Biochemist: How does a small protein grip a surface where greasy side chains lie among charged and polar ones? That is the problem at this site on a LysR family transcriptional regulator from Bacillota.

The target sequence is MELNQLEYFRTLAQIQHFTQAAKELHITQPALSLSIAKLEDELGVSLFERQGRKVCLNRYGEIFLKRIETALIEIEKGKQELLEELNPV

The starting minibinder is GGLPGVPPTPEELAIVKKYAAEFYKLMAELKEKDPATYERIATLYYDEDEEDPNEVNPGLYSPEEMLAAVEYVRSKLQ

This is the structural model for those sequences.
Amino acid sequence: MELNQLEYFRTLAQIQHFTQAAKELHITQPALSLSIAKLEDELGVSLFERQGRKVCLNRYGEIFLKRIETALIEIEKGKQELLEELNPV
Amino acid sequence: GGLPGVPPTPEELAIVKKYAAEFYKLMAELKEKDPATYERIATLYYDEDEEDPNEVNPGLYSPEEMLAAVEYVRSKLQ
């Protein structure tokens, strides 16, 4: 599981459109689709469903996103604490 | 060829179309063999709603990325 997969997942969940999300991320749509597919393989569940023309989180996707938002914040906090330790007052 | 933000060459487009055809062939096989996995992958890859299905999206093309998609579906058939 890679951090960019989690960031791509969050962006797709927000934009709800594969081509538009790929544009925002500066990657191709097949690259985004493959990244999500591999994330789903590791989790053993699908995270999205189609509702008309939109791609939306399913129940598993909603559960996972709530945790991923917190996890990404904690990783950033950890990086910041190391930077502060290297440059103490 | 295939650099980010650069339009694909005619040769790259031909390769991408070839891999796209293989991808759809493998997806048809997957639909028969494992319909649940087919539906999951179709949700992630098929853009059937707003784009002209006969036009190539100019932001899409790396032959390497299309080959990776082919290899991914092939791995689900094994």
């Amino acid at each position: 599981m890679e951090l960019n997969q989690l960031e791509y997942f969050r962006t797709l969940a927000q934009i709800q459109h594969f081509t538009q999300a790929a544009k925002e991320l500066h990657i191709t749509q097949p690259a985004l689709s493959l990244s999500i597919a591999k994330l789903e393989d590791e989790l053993g569940v699908s995270l999205f469903e189609r509702q008309g023309r939109k791609v939306c989180l399913n129940r598993y996707g909603e559960i996972f996103l709530k945790r991923i938002e917190t996890a990404l914040i904690e990783i950033e906090k950890g990086k910041q604490e190391l930077l502060e330790e290297l440059n103490p007052v | 060829g295939g650099l980010p933000g650069v339009p694909p060459t005619p040769e790259e487009l031909a390769i991408v179309k070839k891999y796209a055809a293989e991808f759809y062939k493998l997806m048809a096989e997957l639909k028969e063999k494992d319909p649940a996995t087919y539906e999951r992958i179709a949700t992630l890859y098929y853009d059937e709603d707003e784009e002209d299905p006969n036009e190539v999206n100019p932001g899409l093309y790396s032959p390497e990325e299309m080959l990776a998609a082919v290899e991914y579906v092939r791995s689900k058939l094994q």

Structural biologist: It has to cover the greasy parts while leaving polar groups with partners or water. The structures here are computed, and so is every verdict on whether binding strengthens, weakens or holds. Each candidate carries one replacement in the binder and is compared with the template, the best design so far.

Biochemist: What happens with R to W at position 40?

Structural biologist: It comes out behind in the prediction. From the binder's second helix, R40 forms salt bridges with target E40 and D41 and a hydrogen bond to the backbone of A37. Tryptophan gives these up and lies against target V45 and S46. Contacts shift elsewhere too, but the lost charge pairing is the likeliest cause.

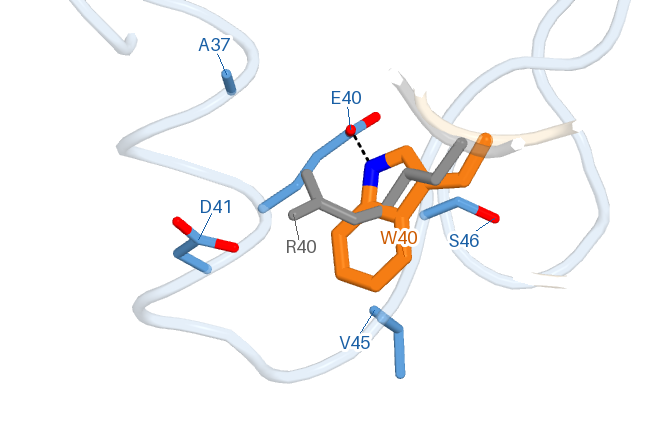
R to W at position 40 near target A37, E40, D41, V45 and S46, with the old side chain gray, the new one orange and target residues blue. Dashes in these pictures mark polar contacts in a single prediction; a bond that most other predictions lack is treated as absent in the text.

Biochemist: And R to H at position 40?

Structural biologist: That candidate falls far behind. Histidine hydrogen-bonds to target E40 and S46, but it is shorter and mostly uncharged, and the salt bridges disappear. Hydrogen bonds alone seem a poor substitute beside this acidic patch.

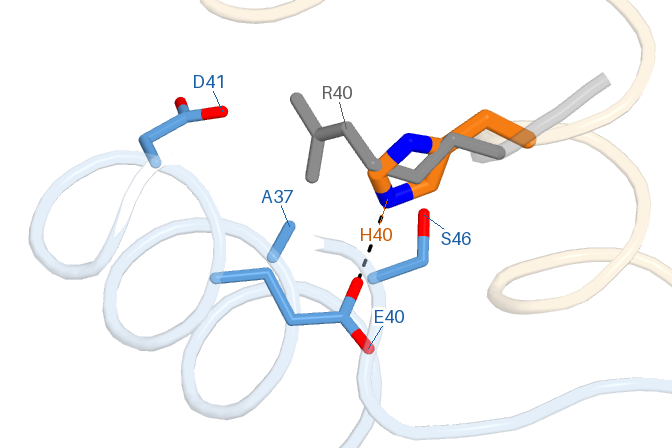
R to H at position 40, with target A37, E40, D41 and S46.

Biochemist: What about R to A at position 40?

Structural biologist: Alanine also comes out far behind. The prediction cannot place this binder reliably, so I can't describe its contacts. All three replacements remove a long, positive side chain, which suggests that reach and charge matter here. R40 stays.

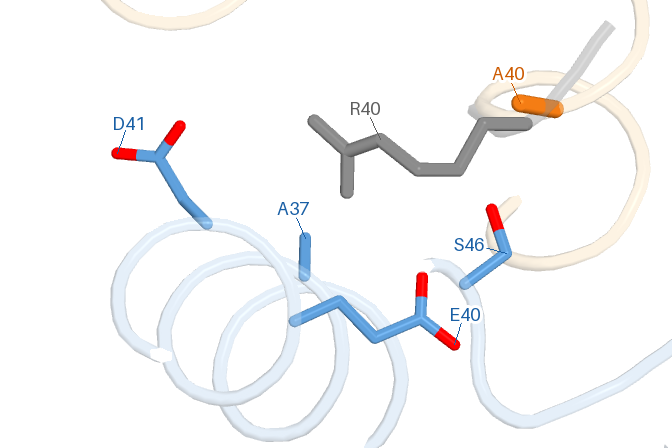
R to A at position 40, with target A37, E40, D41 and S46.

Biochemist: How does E to K at position 65 fare?

Structural biologist: The prediction puts it far behind. E65, in the binder's third helix, rests against target T28 and hydrogen-bonds to it. Lysine touches target A31 instead. A carboxylate can accept a hydrogen bond from threonine and a charged lysine cannot, which may explain the drop.

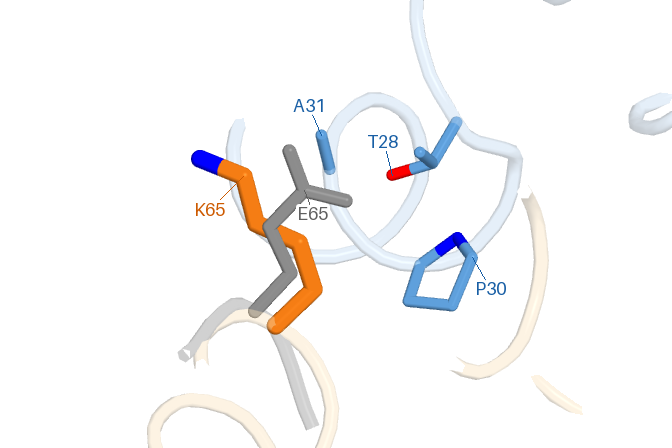
E to K at position 65, with target T28, P30 and A31.

Biochemist: And Y to I at position 61?

Structural biologist: It comes out about level, so tyrosine stays. In this template the loop residue only grazes target T28, and isoleucine does the same.

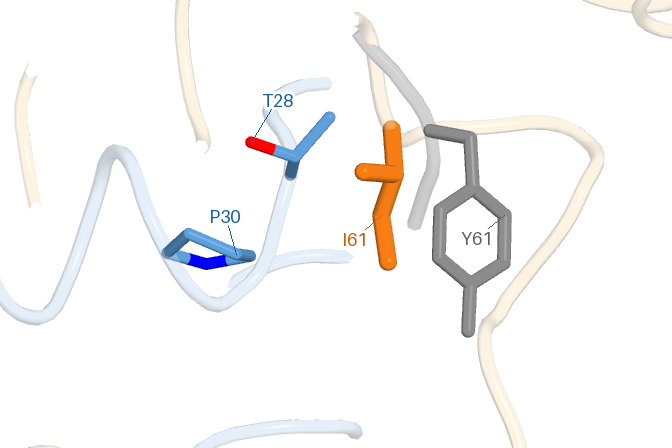
Y to I at position 61, with target T28 and P30.

Biochemist: What does A to E at position 68 do?

Structural biologist: Predicted binding hardly moves, and the template is unchanged. In the third helix, alanine just brushes target L34, while the longer glutamate lies against it. Leucine offers a carboxylate no partner, so the added contact may be worth little.

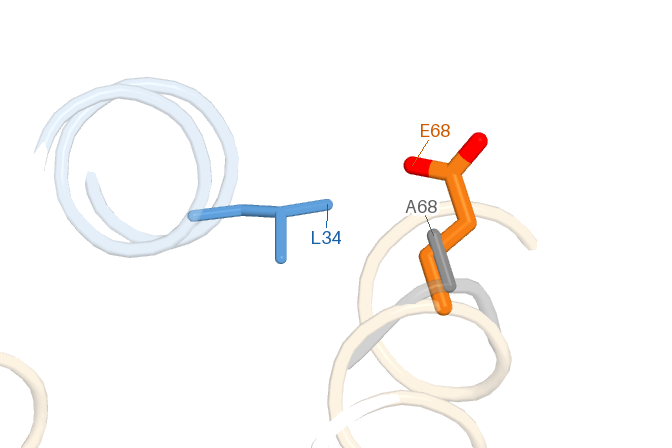
A to E at position 68, with target L34.

Biochemist: What about T to I at position 43?

Structural biologist: This one comes out far ahead in the prediction and becomes the template. T43, in the second helix, lies along the target strand at F48, E49 and R50, with a backbone hydrogen bond to R50. Isoleucine keeps that bond and the packing against F48 and E49. It is branched like threonine but wholly nonpolar, so it probably suits the phenylalanine ring better.

Elsewhere, binder P4 gains contact with target T28 and binder E65 with target P30, while R40 and Y45 lose hydrogen bonds to the target backbone. The benefit may therefore not be purely local.

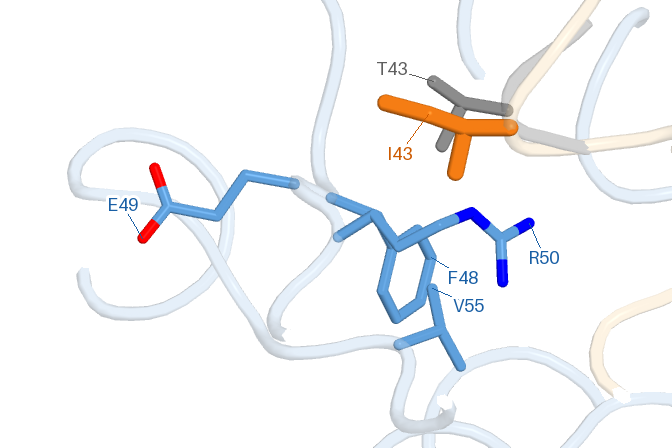
T to I at position 43, with target F48, E49, R50 and V55.

Biochemist: With I43 in place, how does L to I at position 60 compare?

Structural biologist: It lands behind the template. The loop leucine only skims target T19, T28, Q29 and P30. Isoleucine sits more closely against Q29 and P30, and binder Y72 gains a hydrogen bond to the backbone of target A37. Those contacts don't explain the setback.

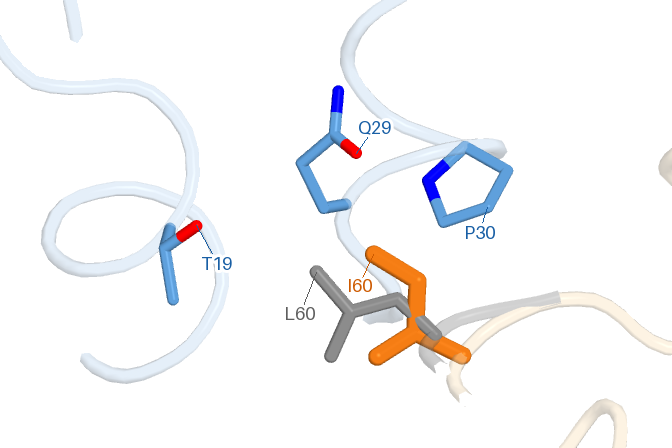
L to I at position 60, with target T19, Q29 and P30.

Biochemist: And L to N at position 60?

Structural biologist: Asparagine comes out ahead and is carried forward with I43. In place of leucine's glancing contacts, it nestles against target Q29 and hydrogen-bonds to it. Binder E48 also gains contact with target R53. Since isoleucine touches Q29 without benefit, I infer that polar pairing is what helps.

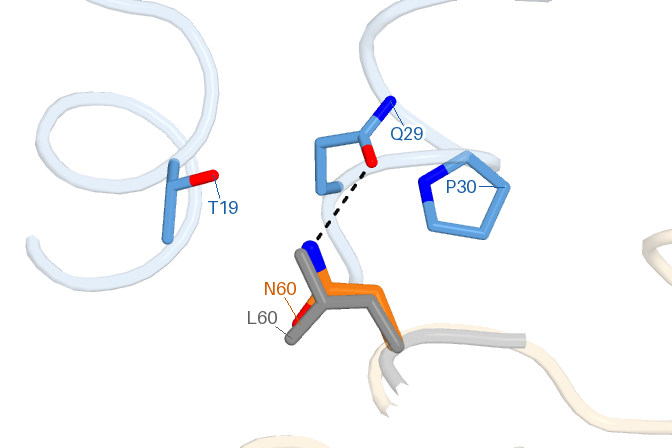
L to N at position 60, with target T19, Q29 and P30.

Biochemist: What comes of Y to L at position 72?

Structural biologist: The prediction is essentially a tie, and Y72 remains. From the third helix, tyrosine covers target L34, A37 and D41 and hydrogen-bonds to D41. Leucine scarcely reaches them. Apparently these contacts are dispensable, perhaps because binder R40 and K76 also pair with D41.

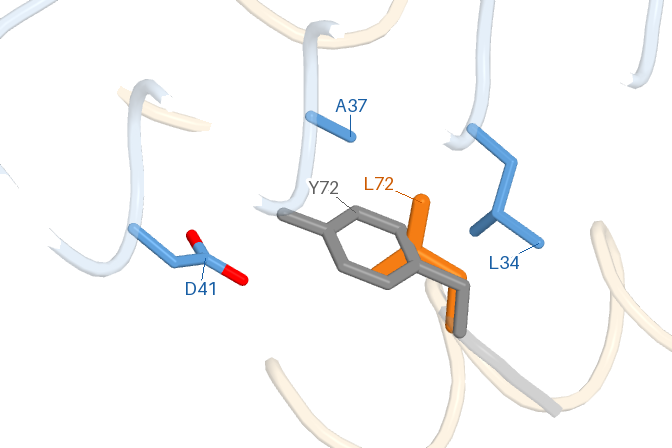
Y to L at position 72, with target L34, A37 and D41.

Biochemist: How about Y to H at position 61?

Structural biologist: It comes out far behind. In the current template Y61 rests against target P30, and so does histidine. The losses lie elsewhere: binder I43 parts from target E49, and binder E48 loses its packing and hydrogen bond with target F18. A smaller, more polar ring may seat the binder differently, but the local contacts don't explain it. Isoleucine is tolerated on the earlier template, so I can't say tyrosine itself is required.

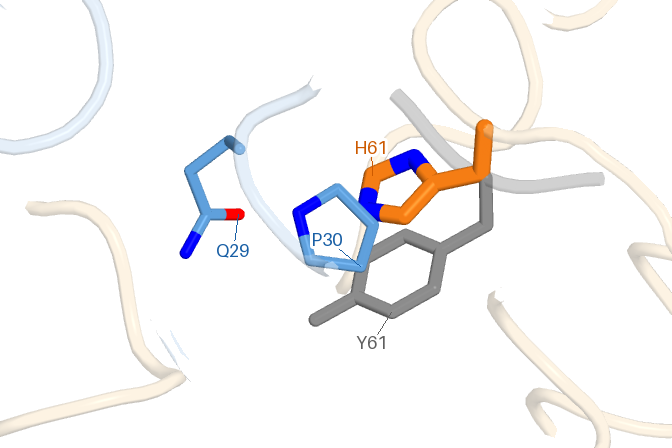
Y to H at position 61, with target Q29 and P30.

Biochemist: And P to L at position 4?

Structural biologist: Neither comes out ahead, so proline stays. From the binder's N-terminal loop, both lie against target H26, I27 and T28. Either nonpolar side chain seems adequate.

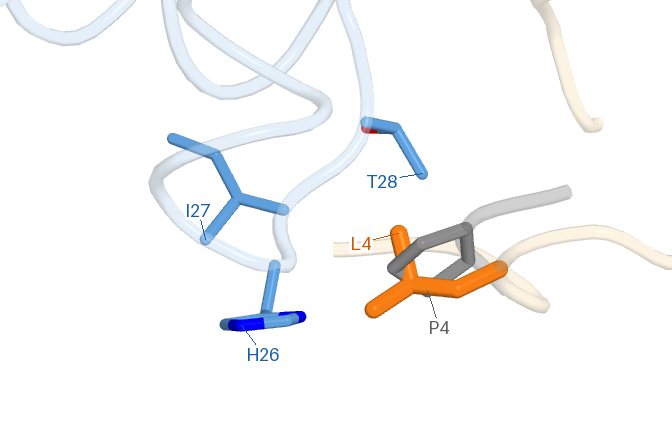
P to L at position 4, with target H26, I27 and T28.

Biochemist: What does E to K at position 55 do?

Structural biologist: It finishes about even and isn't kept. Neither side chain at this loop position holds a lasting contact with the target, which probably explains why reversing the charge matters so little. Binder E48 loses contact with target R53 at no evident cost.

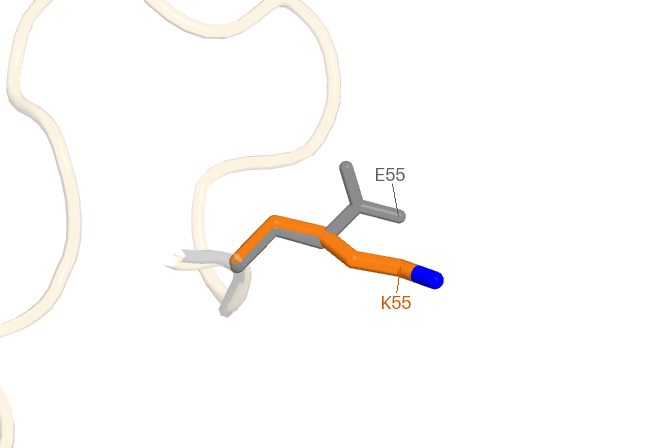
E to K at position 55, with no target residue close enough to be drawn.

Biochemist: What about E to A at position 48?

Structural biologist: The prediction shows no real change, and the template stands. In this template the loop glutamate touches target H17, F18, R53 and V55 and hydrogen-bonds to the backbone of F18. Alanine keeps only R53. Glutamate's contacts may do little more than repay the cost of taking its charge out of water.

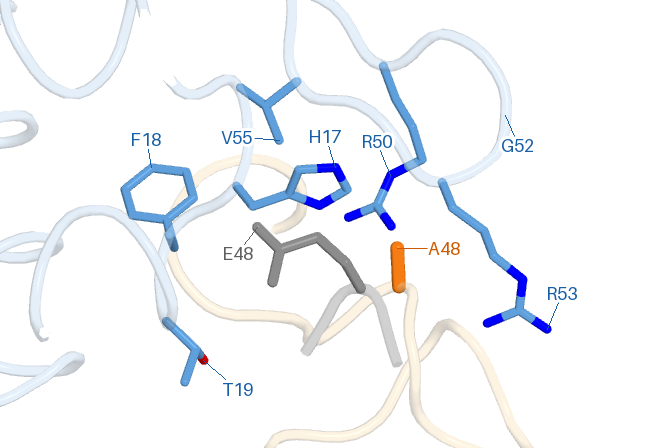
E to A at position 48, with target H17, F18, T19, R50, R53 and V55.

Biochemist: And E to R at position 48?

Structural biologist: It draws level too, so E48 stays. Arginine leaves target H17, F18 and V55 and lies against R50 and R53, while binder I43 loses its backbone hydrogen bond to R50. With negative, neutral and positive side chains faring alike, the position looks permissive.

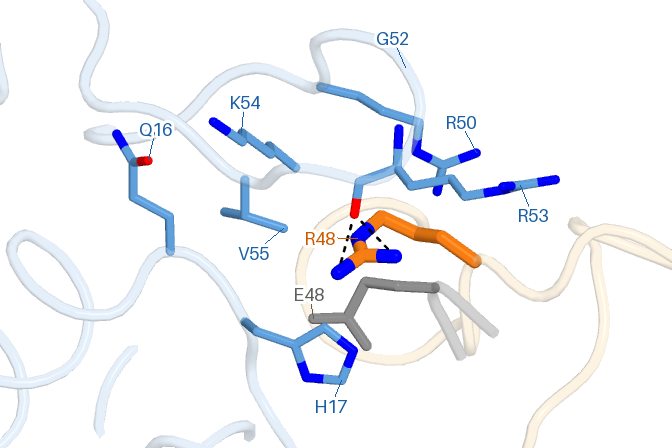
E to R at position 48, with target H17, R50, R53 and V55.

Biochemist: How does L to F at position 44 fare?

Structural biologist: Phenylalanine comes out behind in the prediction. L44, in the second helix, sits among target F18, I36, A37 and E40, with a backbone hydrogen bond to S33. Phenylalanine keeps all this and adds packing against S33 and a backbone hydrogen bond to Q29, while binder I43 reaches target V55. The extra contacts don't explain the loss, though the larger ring may crowd a space that leucine already fills.

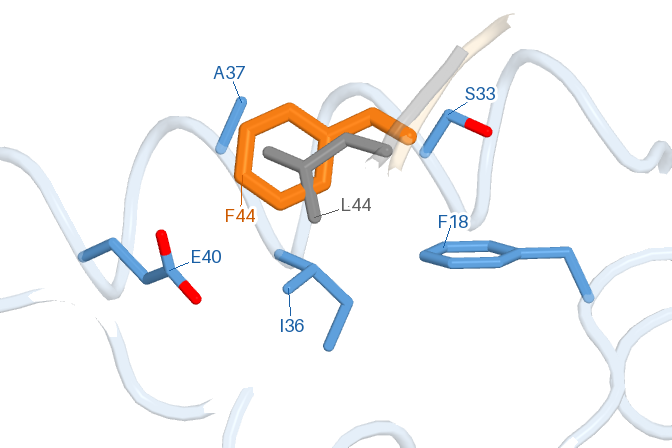
L to F at position 44, with target F18, S33, I36, A37 and E40.

Biochemist: Which design is best overall?

Structural biologist: The one combining T to I at position 43 with L to N at position 60. It comes out far ahead of the start, and its interface is predicted with confidence.

Its sequence is GGLPGVPPTPEELAIVKKYAAEFYKLMAELKEKDPATYERIAILYYDEDEEDPNEVNPGNYSPEEMLAAVEYVRSKLQ

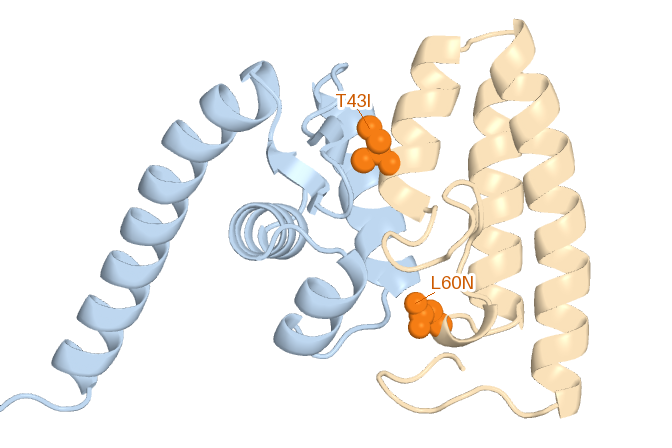
The whole final complex, with the target pale blue, the binder pale orange and the side chains that differ from the start as orange spheres.

Biochemist: So what does this target want from a binder?

Structural biologist: The predictions favor a second helix with arginine at 40 for target E40 and D41, nonpolar isoleucine at 43 against target F48, and leucine at 44 beside target F18 and I36. Around these, they favor asparagine at 60 to hydrogen-bond with target Q29, glutamate at 65 for target T28, and tyrosine over histidine at 61 by target P30. Binder positions 4, 48, 55, 68 and 72 tolerate the replacements tried.

They argue against losing the positive charge at 40, reversing the charge at 65, or placing phenylalanine at 44 or isoleucine at 60. Matching each side chain to its partner's chemistry appears to matter more than adding contacts.